# Design review: a minibinder against a Persephonella marina isomerase

The target was 1-(5-phosphoribosyl)-5-[(5-phosphoribosylamino)methylideneamino] imidazole-4-carboxamide isomerase from Persephonella marina.

Target sequence: MGLRSFVIPAVDIKDGKAVRLYKGDPEAVTVYGDDPVSVAKQWEEKGAKHLHIVDLDGAFEGKPKNIDIVKDIVKTVSIPVEFGGGLRSFEAVKSIVETGVERVVIGSLAYQNRQEFERIVSAYPGKVIVGIDAKDGKVAIKGWLEKTEYTPLDFARMFDDLDIWGFLYTDVNRDGAMVGPNIEGTKYLAQNLKHPVIASGGVGSVEDLKKLYDLKKYGVYGVVVGKALYEGKIKLEQLED

Starting binder sequence: MNRYRMLYRFGDYVNGLNFKEKFILQGKLIEYLAEKMIEYINSGGDEKAYDEFIDSYYMLKLFLKIFKRRLREALQ

All structures and binding outcomes here were predicted from modeled interfaces, not measured.

## 1. Y13->D + N15->Q

In the binder's first helix, Y13 lay against target S108, Q112 and K142, while N15 hydrogen-bonded to the backbone of target A59 and F60. The double mutant came out behind the starting design in the prediction, so the start remained the baseline.

The binder shifted, and Q15 kept the bond to target F60 but lost the one to A59. D13 hydrogen-bonded to target S108 but put its negative charge near target D133. Repulsion was a plausible cause, though the mutations were not tested separately.

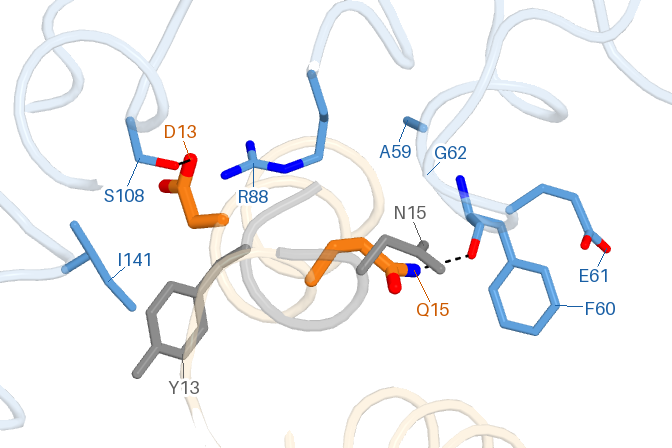
Y13->D + N15->Q, with old side chains in gray, new ones in orange, and target residues including A59, F60, R88 and S108 in blue. Here and below, any dashes link polar atoms that lie close in one sampled model; only those that persist from model to model count as bonds in the text.

## 2. M1->Y

The binder's N-terminal M1 rested on target W144 and V172. Tyrosine was predicted to be neutral, and the baseline stood. The ring only grazed those residues and target D175 to A177, suggesting that it found no pocket to fill.

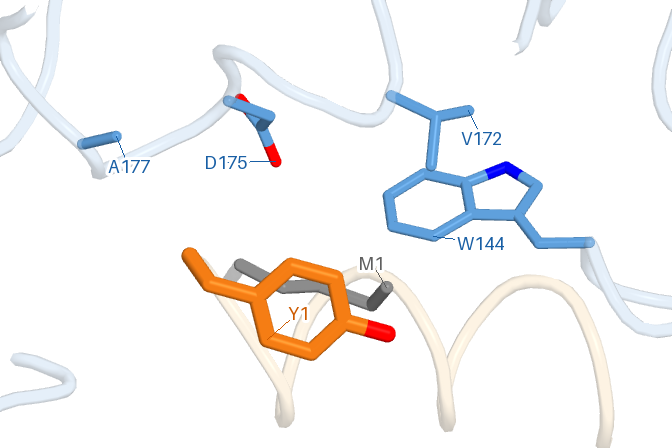
M1->Y beside target W144, V172, D175 and A177.

## 3. L25->Y + L62->W

Binder L25, in the second helix, brushed target L145, and binder L62, in the third, leaned on target F60. This pair gave a slightly poorer predicted binder and was dropped.

Y25 met target K142 and L145 and hydrogen-bonded to the K142 backbone, while W62 spanned target P26 and F60. Elsewhere, binder R69 lost its bond to the target F60 backbone. Accommodating the larger rings may have cost a little more than their contacts returned.

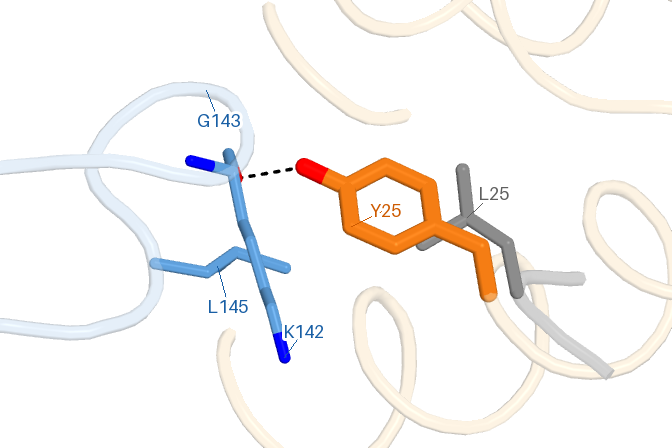
L25->Y beside target K142, G143 and L145.

## 4. R9->A + F67->L

Binder R9, in the first helix, formed a salt bridge with target D133, hydrogen-bonded to T170 and lay against W144. Binder F67, in the third helix, had no consistent target contact. The mutations were predicted to improve binding, and both entered the baseline.

A9 sat against target D133 and I141, and binder Y13 and M59 gained contact with target I141 and W144, respectively. Burying arginine may have cost more than its polar bonds repaid. L67 also lacked a consistent target contact but could have affected the binder's own packing, so neither mutation could take sole credit.

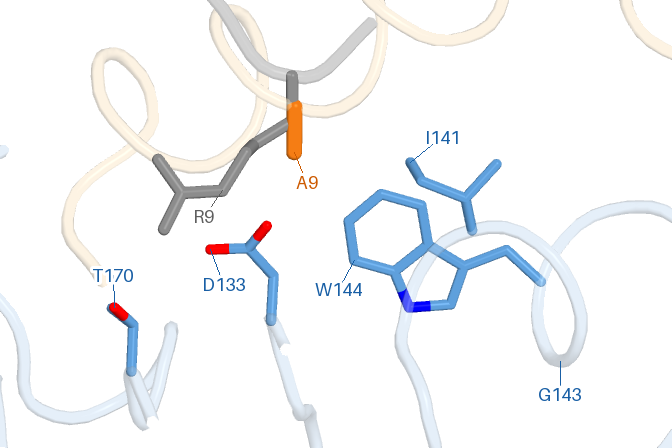
R9->A among target D133, I141, W144 and T170.

## 5. Y13->V

In the new baseline, binder Y13 touched target S108, Y111, Q112, I141 and L145. Valine came out level in the prediction and was not adopted.

V13 retained contact with target I141 and the bond from its own backbone to target Q112. The ring thus seemed dispensable, which pointed to the added charge or N15->Q as the likelier problem in trial 1.

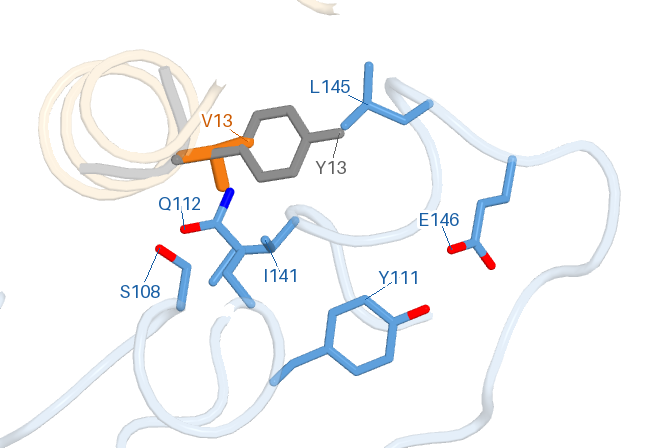
Y13->V near target S108, Y111, Q112, I141 and L145.

## 6. G16->T

Binder G16, in the first helix, made only glancing contact with target R88 and Q112. Threonine was predicted to be strongly deleterious, and glycine stayed.

The mutant could not be placed reliably on the target, leaving no contacts to explain the result. One possibility was that the helix passed too close to the target for a branched side chain to fit.

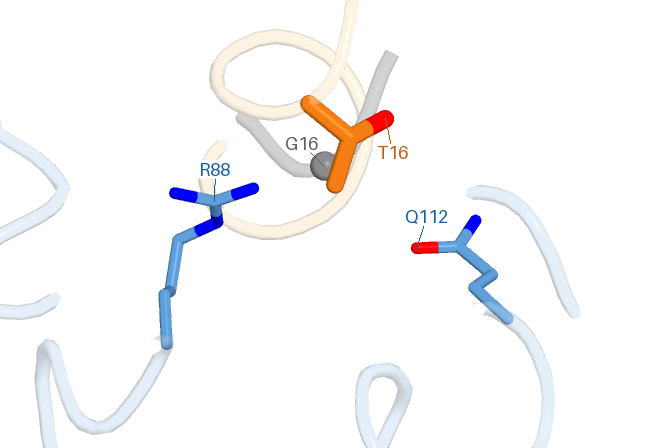
G16->T with target R88 and Q112.

## 7. A9->W + D12->E

Binder A9 adjoined target D133 and I141, while binder D12 formed a salt bridge with target R88 and hydrogen-bonded to target R88 and S108. Predicted binding was essentially unchanged, and neither mutation was kept.

W9 reached target G107, D133 and W144. E12 preserved the salt bridge and bonded to the target G86 backbone, but gave up part of the bonding to target S108. Position 9 apparently had room for bulk, arguing against size alone as arginine's drawback, although opposing effects of the two mutations could have canceled.

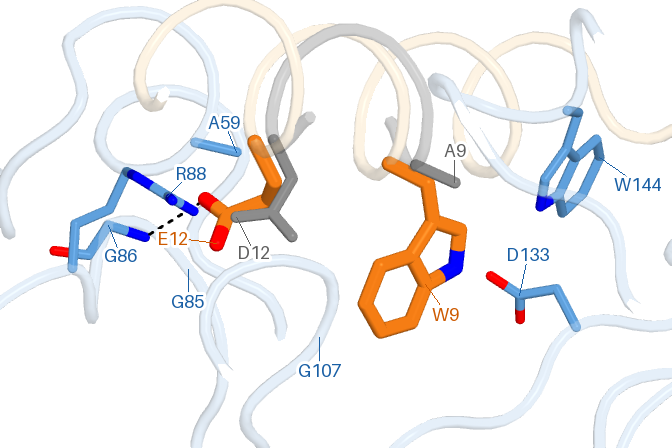
A9->W + D12->E among target G86, R88, G107, D133 and W144.

## 8. Y4->Q

Near the start of the first helix, binder Y4 contacted target K14, L21, P26, V29, L56 and F60. The glutamine variant came out ahead in the prediction and became the baseline.

Q4 still touched target L21 and L56, and it hydrogen-bonded to target D12 and the L21 backbone. Binder R5 also gained a salt bridge with target D133. The amide probably suited this site because it satisfied polar groups lying among the hydrophobic side chains.

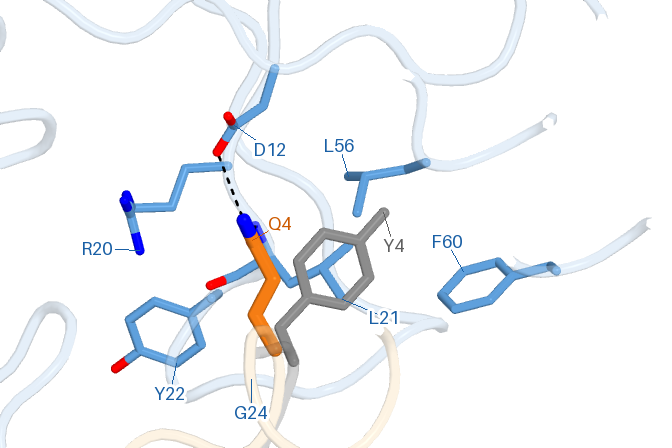
Y4->Q near target D12, R20, L21, L56 and F60.

## 9. A9->R + G11->L

Binder A9 rested against target D133, and G11, on the same helix, just reached target A59. Together the mutations were predicted to impair binding, so both were discarded.

R9 recovered its bonds to target D133 and T170, and L11 pressed on target A59 and F60. However, the binder moved, and its R5 lost the salt bridge to target D133. The arginines may have competed for that carboxylate, or leucine may have pushed the helix aside.

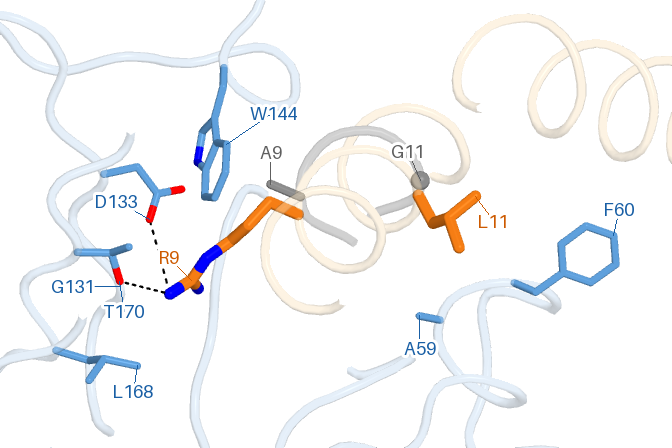
A9->R + G11->L with target A59, F60, D133, W144 and T170.

## 10. A9->G

This mutation removed the methyl group of binder A9, which lay beside target D133. Its predicted effect was neutral, and the baseline kept alanine.

G9 had only faint contact with target D133 and W144. Packing at this position therefore seemed to contribute little, consistent with the tolerance of tryptophan in trial 7.

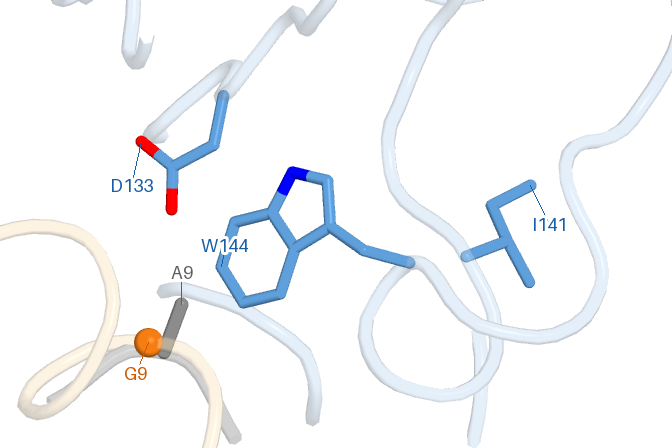
A9->G beside target D133, I141 and W144.

## 11. M1->L

By this point, binder M1 only skimmed target K23. The leucine variant was neither a better nor a poorer predicted binder and was set aside.

L1 settled against target K23, and binder N2 gained hydrogen bonds to target R20 and G176, while binder R3 lost its bond to the target K23 backbone. The terminus appeared able to exchange one set of contacts for another at little cost.

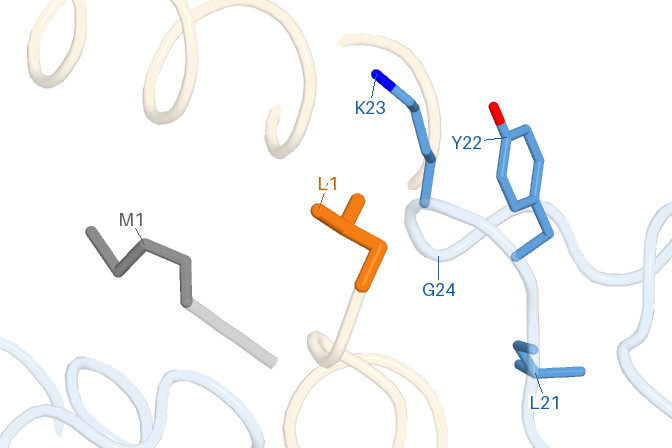
M1->L near target L21, Y22, K23 and G24, with the old binder superimposed on the new pose.

## 12. F10->M

Binder F10, in the first helix, lay against target I141. Methionine was predicted to be beneficial and was carried into the baseline.

M10 touched the same residue, so its own contacts did not explain the gain. Elsewhere, binder N2 bonded to the target L21 backbone, and the backbone of binder R5 bonded to target D175. A flexible hydrophobic side chain may have let the helix seat better than the rigid ring had.

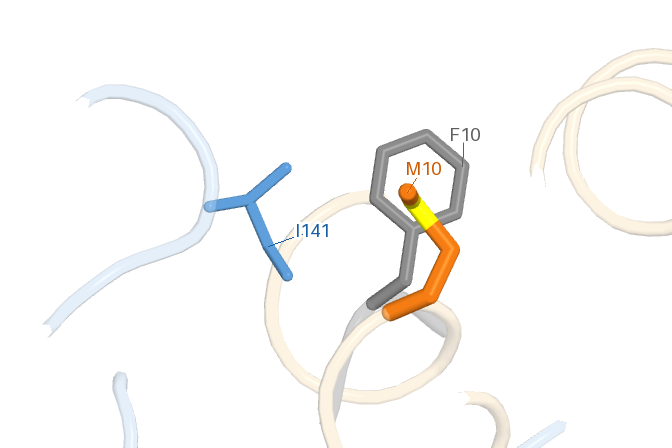
F10->M beside target I141.

## 13. L25->Y + I66->V

Binder L25 lightly touched target I141 and L145, and binder I66, in the third helix, grazed target F60. In the prediction this variant fell far behind the baseline, which was retained.

Y25 engaged target K142 and L145 as in trial 3, and V66 still grazed target F60. Binder N2 lost its bond to target L21, and binder R5 lost packing against target D133 and T170. Tyrosine was a suspect because both trials shared it, but the local contacts did not explain the much larger penalty here. The shorter valine might have loosened the binder's core.

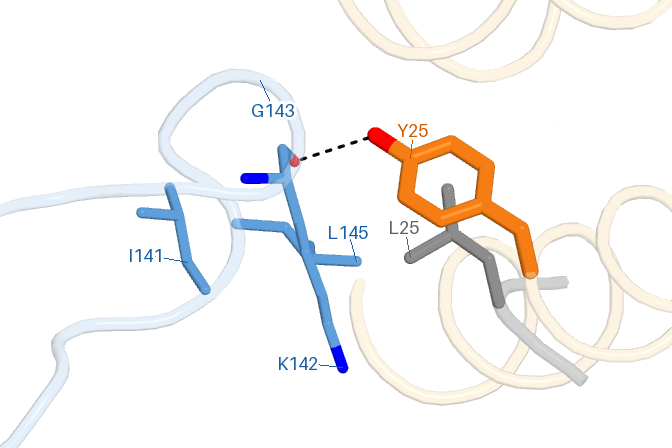
L25->Y near target I141, K142, G143 and L145.

## 14. Y32->H

Binder Y32, in the second helix, leaned on target L145. Histidine left predicted binding about the same and was not taken forward.

H32 maintained that contact, suggesting that either ring could cover the leucine. Binder K28 lost its salt bridge with target E146 without an evident net cost.

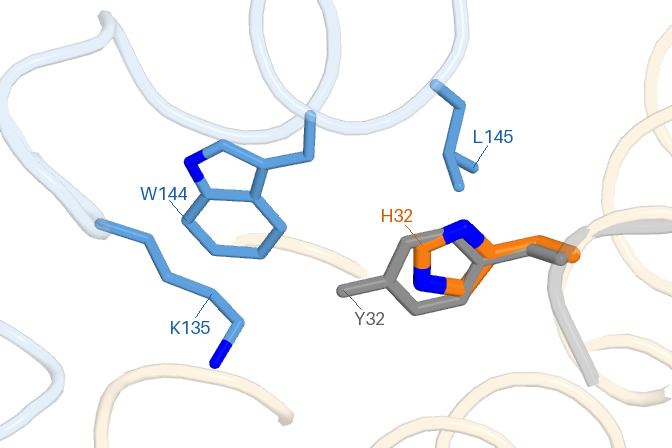
Y32->H with target K135, W144 and L145.

## The final design and what the predictions favored

The best design was the baseline set in trial 12, carrying Y4->Q + R9->A + F10->M + F67->L. It was a far better predicted binder than the start, with an interface modeled at moderate confidence.

Final binder sequence: MNRQRMLYAMGDYVNGLNFKEKFILQGKLIEYLAEKMIEYINSGGDEKAYDEFIDSYYMLKLFLKILKRRLREALQ

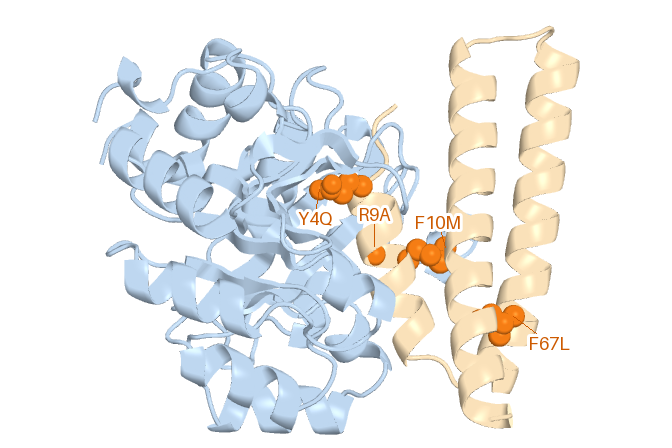
The final complex, with the target in pale blue, the binder in pale orange and side chains that differ from the start as orange spheres.

The binder's first helix carried most of the modeled interface. The predictions favored glutamine at position 4, bonding to target D12 and the L21 backbone, and flexible, hydrophobic methionine at position 10, against target I141. Alanine or glycine sufficed at position 9, and tyrosine or valine at position 13.

Other contacts featured in the final model but were never tested in isolation. Binder R5 and D12 supplied complementary charges to target D133 and R88, binder Y8 filled the site by target V54, L56 and A59, and binder N15 bonded to the target backbone at A59 and F60. From the other helices, hydrophobic side chains at positions 29, 32, 59 and 62 covered target L145, W144 and F60.

The predictions favored keeping glycine at binder position 16, where threonine was the clearest single mutation to avoid. Aspartate at 13, arginine at 9 and tyrosine at 25 were also disfavored, but only in paired mutations, so their partners remained under suspicion too. Overall, the models favored well-placed polar groups and an unobstructed first helix, while added bulk brought no predicted gain.